# Mutating a minibinder against a bacterial CheW-like domain

The starting design was a 66-residue helical minibinder set against a bacterial CheW-like domain-containing protein. Every structure and binding effect described here was computed, and none was measured.

Target: MQSSAKDRKFLIFEVHGSLYAFDLTLVSEVVDPLPCWPIPLAPDCFSGAVQIHGSIVAVIDLAAFFGLSQNREPSKMIVLVKDVAALAFQVARVIRIATLQQAEVQNSSEDDFTLSRLVLAEGEARLLDVHKMVLAAEDMMK

Starting binder: SSRPTALDLVVRYYENTKQVEALAEFIEGALENVDDPDIREELADIIEKEFPDDPEALERLMALFQ

Computed backbone of the complex, before any changes:
């Protein structure tokens, strides 16, 4: 299947019962929780660090990043493409990959990290601005 | 400099906040969890850079380098 501008795909996932999305081009892989070690005294949303394929990646609890209670039982980590950041986000569940044709895109300006809303069969997902989230996470570590 | 690495981010954090003990704890965790030889060499370089006059910390951290 060959990608094009009209074949945009989104990774749909859940945090605290709400649906979110990342542009799939920014995602390197989705993995089960890996053994990680703590980053002492780091901001609360930083769960720790992990080695993934010869790189150290910092792990962020996405619920905590949004100012919510931490994921009690995260089921997946979403690893970003290295060119974007050496970061991974823990989420409650990964739902599926959706195509642009499966979504009705609606503009949104409700918060700092939402690019748009995707109306899907499962409900409404917030398409997140991953680049802006990366900048915010890095800024916390300054 | 422009490569996005978590190791660079974390080390700079501890340097900027002057949290030498926390940096040592992080490195201990990394040495116990990382088997990639290039990363372990980078960790050794960081240990020598950040703890030049702390022989007790050097001895402890380098013992984990095995």
């Amino acid at each position: 299947m060959q990608s094009s501008a009209k074949d945009r795909k989104f990774l749909i996932f859940e945090v605290h019962g709400s649906l979110y999305a990342f542009d799939l081009t920014l995602v390197s892989e989705v993995v089960d929780p890996l053994p990680c070690w703590p980053i002492p005294l780091a901001p609360d949303c930083f769960s720790g660090a992990v080695q993934i394929h010869g790189s150290i990646v910092a792990v962020i609890d996405l619920a905590a990043f949004f100012g919510l209670s931490q994921n009690r039982e995260p089921s997946k980590m979403i690893v970003l493409v290295k060119d974007v950041a050496a970061l991974a986000f823990q989420v409650a569940r990964v739902i599926r990959i959706a195509t642009l044709q499966q979504a009705e895109v609606q503009n949104s300006s409700e918060d700092d990290f939402t690019l748009s809303r995707l109306v899907l069969a499962e409900g409404e997902a917030r398409l997140l601005d991953v680049h802006k989230m990366v900048l915010a996470a890095e800024d916390m570590m300054k | 400099s422009s490569r996005p690495t978590a190791l660079d981010l974390v080390v700079r954090y501890y340097e900027n906040t002057k949290q030498v003990e926390a940096l040592a704890e992080f490195i201990e965790g990394a040495l116990e969890n990382v088997d990639d030889p290039d990363i372990r060499e980078e960790l050794a370089d960081i240990i020598e850079k950040e703890f030049p006059d702390d022989p007790e910390a050097l001895e402890r951290l380098m013992a984990l380098f095995q």

On binder helix 1, Ala6 and Leu7 lay against the target strand around Ile56, Leu9 met target Glu138 and Met141, and Val10 touched target Ile39. Binder Tyr13 and Tyr14 hydrogen-bonded to the backbone of target Leu41 and Pro40, respectively. From helix 2, Phe26 covered target Trp37, Ile39, Pro40 and Ala49, while the following loop hydrogen-bonded to target Gln51. All mutations below were in the binder.

## Step 1: Phenylalanine in place of Leu9 and Gly29, valine in place of Ala30

Judged against the starting design, this variant's predicted hold was about the same, so it was not kept. Phe9 reached target Phe46 and Leu87, and Phe29 rested on target Trp37, Pro38 and Pro40. Contacts with target Glu138 and Ala49 disappeared, perhaps offsetting those gains.

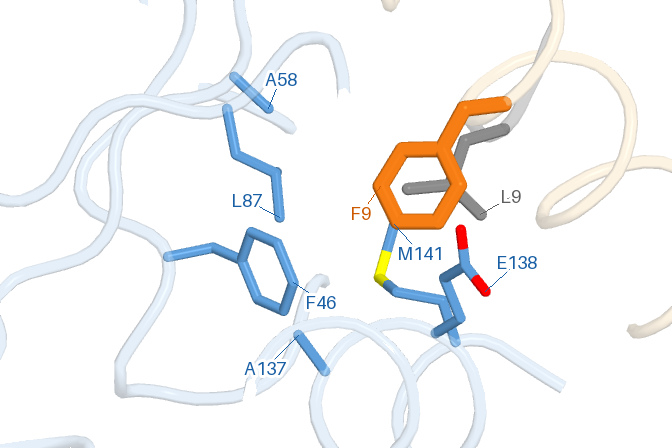
Phenylalanine (orange) in place of Leu9 (gray), with target Phe46, Leu87, Glu138 and Met141 in blue. These views use one predicted model apiece and draw its polar contacts as dashes; the text follows the consensus of the predictions, so the two can differ.

## Step 2: Valine in place of Leu9, glycine in place of Tyr13, serine in place of Ala30

Predicted binding went sharply downward, and the binder could not be placed reliably. Glycine removes the tyrosine's ring and hydroxyl and tends to destabilize helices, making it a plausible but unproven cause.

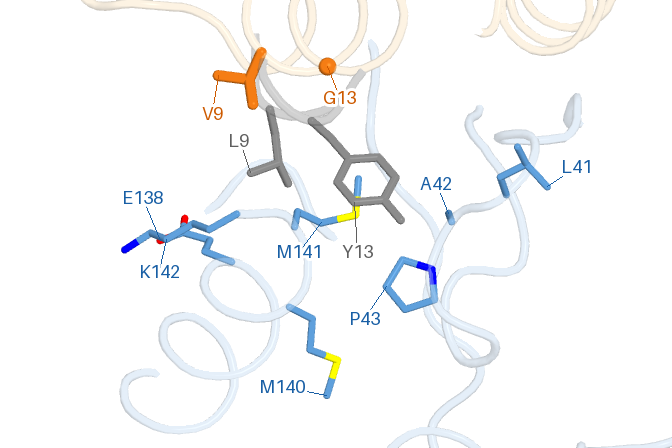
Glycine in place of Tyr13 and valine in place of Leu9, overlaid on the earlier pose near target Leu41 and Met141.

## Step 3: Alanine in place of Pro4, phenylalanine in place of Tyr14, isoleucine in place of Ala22

According to the prediction, these mutations made the binder far worse at holding the target. Ile22 gained contact with target Pro40, but Phe14 no longer touched the target consistently. Its missing hydroxyl may have been what anchored the ring.

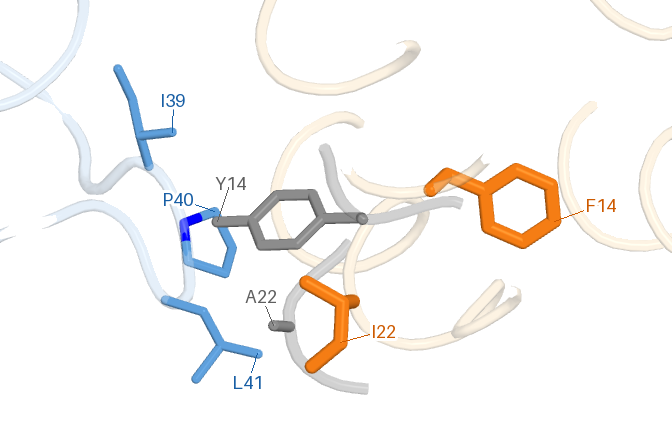
Isoleucine in place of Ala22 and phenylalanine in place of Tyr14, beside target Ile39, Pro40 and Leu41.

## Step 4: Phenylalanine in place of Leu7, asparagine in place of Gln19, glycine in place of Asn33

The modelled hold was far looser than that of the best design so far. Phe7 stayed on target Ile56, but Asn19 only grazed target Leu41, as Gly33 did target Trp37. Shortening those two side chains may have cost useful packing.

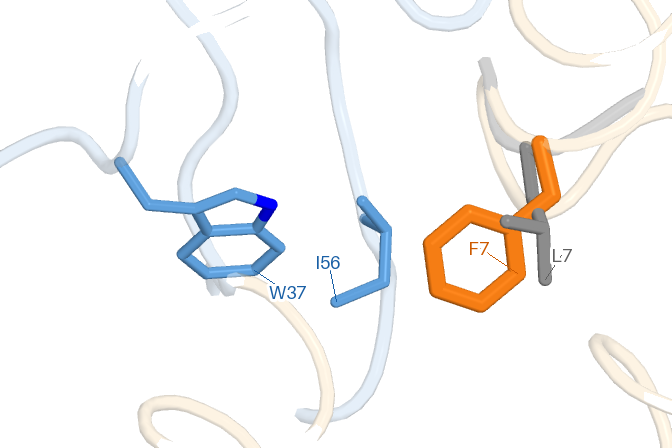
Phenylalanine in place of Leu7, with target Trp37 and Ile56.

## Step 5: Glycine in place of Thr5, glutamine in place of Lys18, serine in place of Ala30

Predicted binding showed no clear movement, and the starting design stayed. Ser30 added a hydrogen bond to target Trp37, without evident benefit in this combination. Binder positions 5 and 18 had little or no target contact before or after.

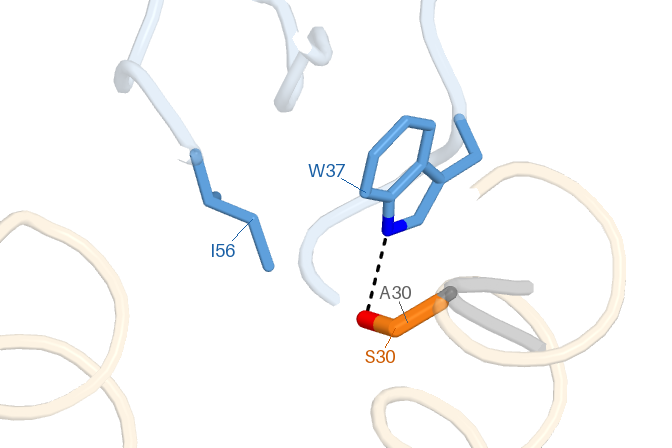
Serine in place of Ala30, with target Trp37 and Ile56.

## Step 6: Isoleucine in place of Leu7, leucine in place of Gln19, asparagine in place of Phe26

This binder was predicted to be far worse at holding the target. No dependable binding arrangement emerged. Small, polar asparagine probably could not cover the hydrophobic patch that Phe26 had occupied.

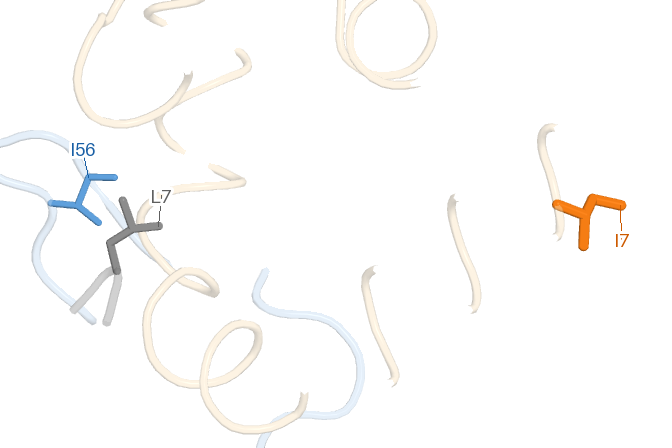
Isoleucine in place of Leu7, overlaid on the earlier pose beside target Ile56.

## Step 7: Isoleucine in place of Ala6, tryptophan in place of Asn33, phenylalanine in place of Val34

Against the best design so far, the computed hold was much looser. Ile6 added contact with target Ile39, and Phe34 with target Val50 and Ile56, while binder Phe26 lost target Ala49. These contacts do not explain so large a drop, though crowding is possible.

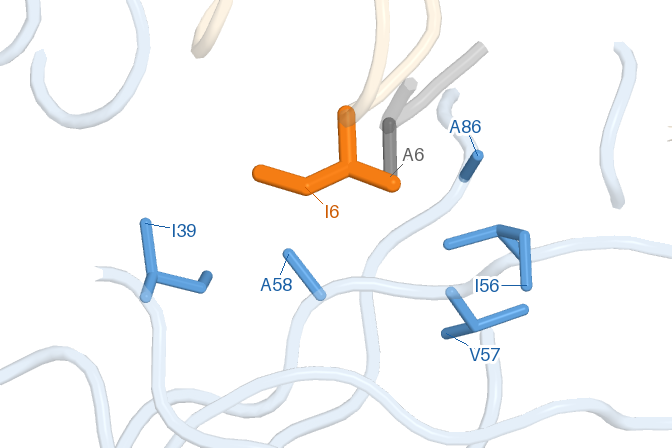
Isoleucine in place of Ala6, among target Ile39, Ile56, Val57 and Ala58.

## Step 8: Isoleucine in place of Tyr13, valine in place of Asn33, asparagine in place of Asp35

The direction of predicted binding was steeply downward. Ile13 could not make the tyrosine's hydrogen bond to target Leu41, and Asn35 lost the bonds to target Gln51. Binder Leu9, Val10 and Tyr14 also shed contacts, suggesting that helix 1 sat less snugly.

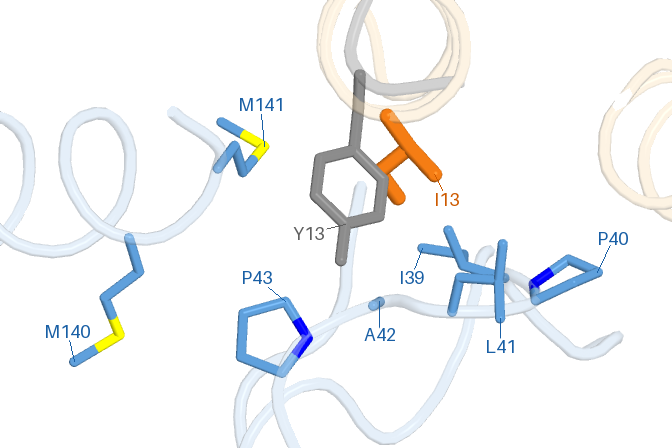
Isoleucine in place of Tyr13, near target Pro40, Leu41 and Met141.

## Step 9: Serine in place of Pro4, tryptophan in place of Ala6, phenylalanine in place of Tyr13

According to the prediction, this set made the binder worse at holding the target. Trp6 traded target Ile56 and Val57 for target Ile39, Phe46 and Met141, perhaps displacing binder Val10, which lost its contact. Phe13 still leaned on target Met141 but lacked the hydroxyl for bonding to target Leu41.

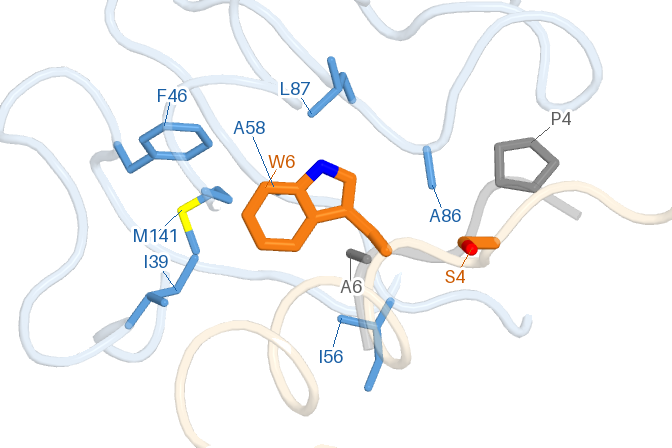
Tryptophan in place of Ala6 and serine in place of Pro4, with target Ile39, Phe46, Ala86 and Met141.

## Step 10: Alanine in place of Tyr14, lysine in place of Glu25, tyrosine in place of Phe26

The predicted hold was far looser, and the binder's position became uncertain. All three original side chains had touched target Pro40, so the mutations may together have disrupted the fit around it.

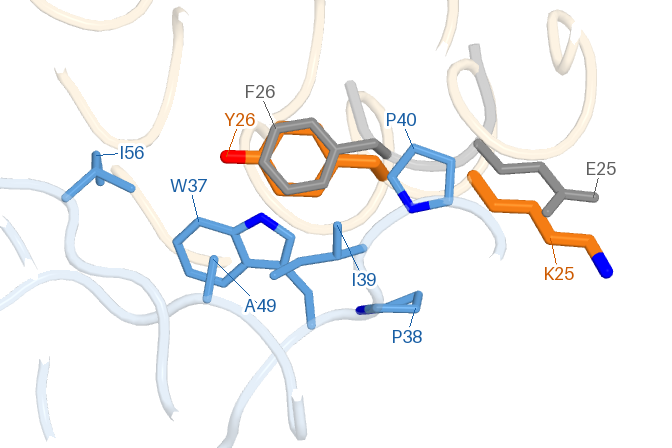
Tyrosine in place of Phe26 and lysine in place of Glu25, near target Trp37, Ile39 and Pro40.

## Step 11: Alanine in place of Pro4, isoleucine in place of Ala6, arginine in place of Leu9

Computed binding fell a long way. Arg9 stayed against target Glu138 without forming a salt bridge and lost target Met141, suggesting that a hydrophobic side chain suited this spot better. Ile6 exchanged target Val57 for target Ala86.

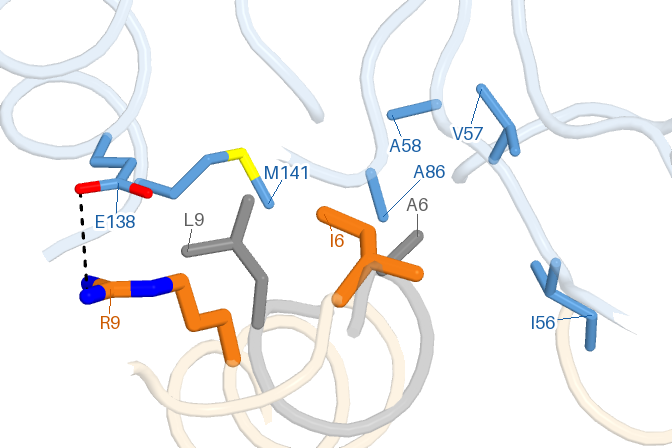
Isoleucine in place of Ala6 and arginine in place of Leu9, with target Ile56, Glu138 and Met141.

## Step 12: Valine in place of Thr5, methionine in place of Phe26, proline in place of Ile39

In the prediction, the binder became much worse at holding the target, with no trustworthy placement. The binder's own Ile39 had rested on target Gly54, Ser55 and Ile56. Proline there may have distorted helix 3, while methionine gave up Phe26's broad ring.

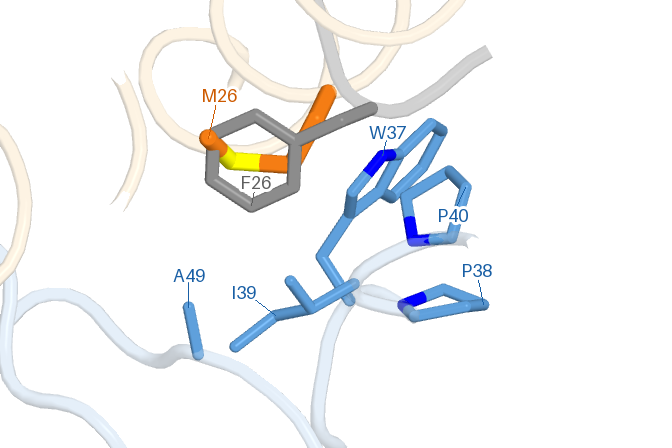
Methionine in place of Phe26, with target Trp37, Ile39, Pro40 and Ala49.

## Step 13: Phenylalanine in place of Leu7, lysine in place of Asp35, aspartate in place of Glu59

Beside the best design so far, this variant's expected hold was far looser. Phe7 kept target Ile56, and Asp59 stayed off the interface. Lys35 reversed a charge and lost the hydrogen bonds to target Gln51, making it the likeliest suspect.

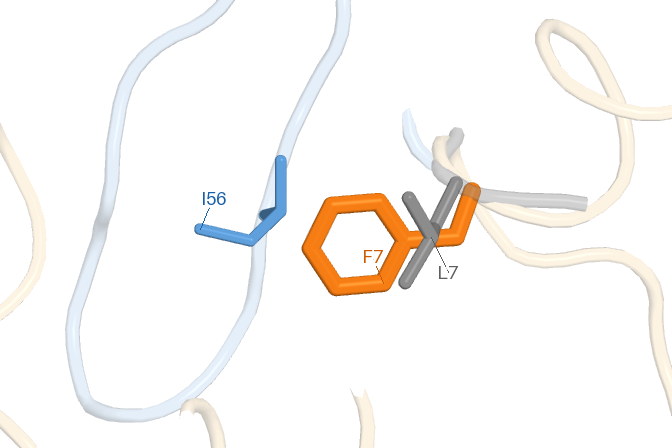
Phenylalanine in place of Leu7, beside target Ile56.

## Step 14: Leucine in place of Ala6, tyrosine in place of Leu9, arginine in place of Tyr14

Predicted binding dropped sharply. Leu6 retained only target Ile56, Tyr9 and Arg14 made no lasting contact, and binder Val10 left target Ile39. Added bulk may have pushed helix 1 out of position.

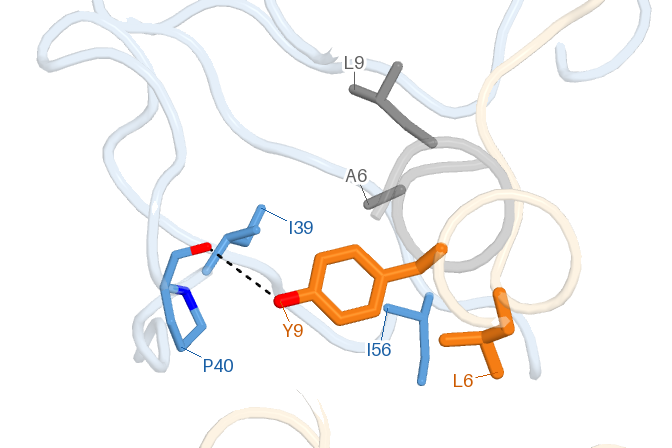
Leucine in place of Ala6 and tyrosine in place of Leu9, with the old binder overlaid on the new pose near target Ile39, Pro40 and Ile56.

## Step 15: Isoleucine in place of Leu9 and Val10, serine in place of Ala30

According to the prediction, these mutations made the binder better at holding the target, and all were carried forward. Ile9 kept target Glu138 and Met141, and the slightly larger Ile10 kept target Ile39. Ser30 hydrogen-bonded to target Trp37, and binder Arg3 to the backbone of target Asp83, while binder Ala6 lost target Ala58. Because step 5 also contained Ser30 and gained nothing, the isoleucines may have contributed a closer hydrophobic fit.

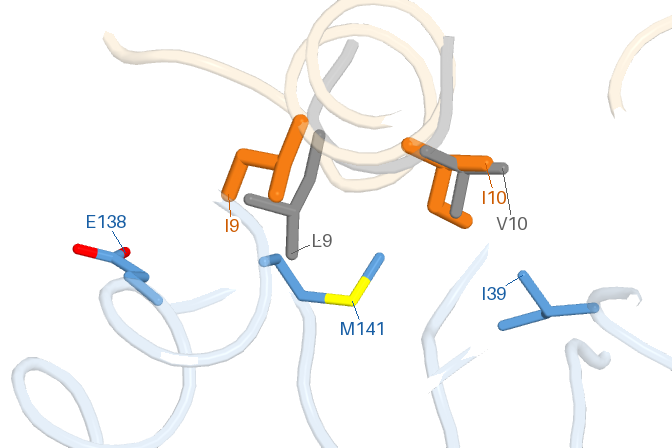
Isoleucine in place of Leu9 and Val10, with target Ile39, Glu138 and Met141.

## Step 16: Glycine in place of Thr5, phenylalanine in place of Leu7, leucine in place of Met62

Judged against the step 15 design, the predicted hold was firmer, and these mutations were kept. Phe7 lay on target Ile56, and Leu62 stayed off the interface. Binder Arg3 gave up its bond to target Asp83 but gained contact with target Val84 and a salt bridge to target Glu138. Binder Val34 and Asp36 let go of target Gln51.

Flexible Gly5 may have helped Arg3 reposition, but no mutation was isolated, and both Gly5 and Phe7 had appeared in variants that did not improve.

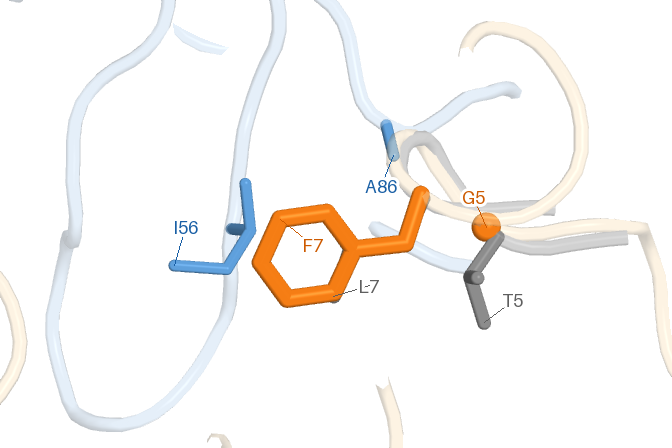
Phenylalanine in place of Leu7 and glycine in place of Thr5, with target Ile56 and Ala86.

## The resulting design

The best design overall combined steps 15 and 16 and was predicted to bind far better than the start, with a confidently modelled interface.

Final binder: SSRPGAFDIIVRYYENTKQVEALAEFIEGSLENVDDPDIREELADIIEKEFPDDPEALERLLALFQ

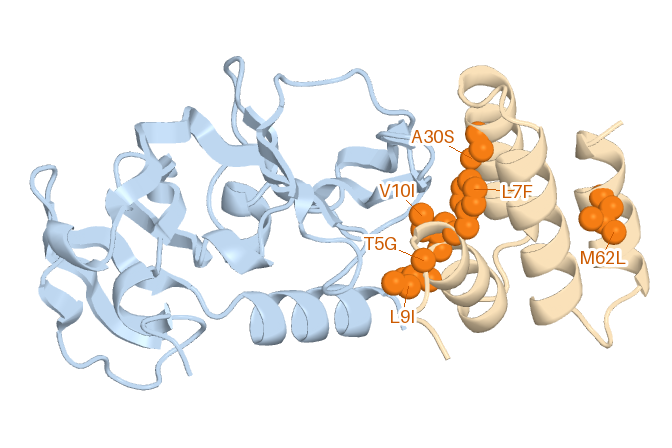
The final complex, with the target pale blue, the binder pale orange and the mutated side chains as orange spheres.

## What this target wants from a binder

The predictions favored aromatic side chains around the target's Trp37 to Leu41 loop: binder Tyr13 and Tyr14 for packing and backbone hydrogen bonds, and Phe26 for hydrophobic cover. On helix 1, they favored small Ala6 and hydrophobic Phe7 against target Ile56, with medium aliphatic residues at positions 9 and 10. Binder Ser30 and Arg3 supplied polar partners for target Trp37 and Glu138.

The predictions went against variants that replaced either tyrosine or Phe26, enlarged Ala6, put arginine at position 9 or proline in helix 3, or changed binder Asn33 or Asp35. Since mutations always came in groups, each preference is an inference. Overall, the predictions favored keeping the aromatic anchors and refining the fit around them over simply adding contacts.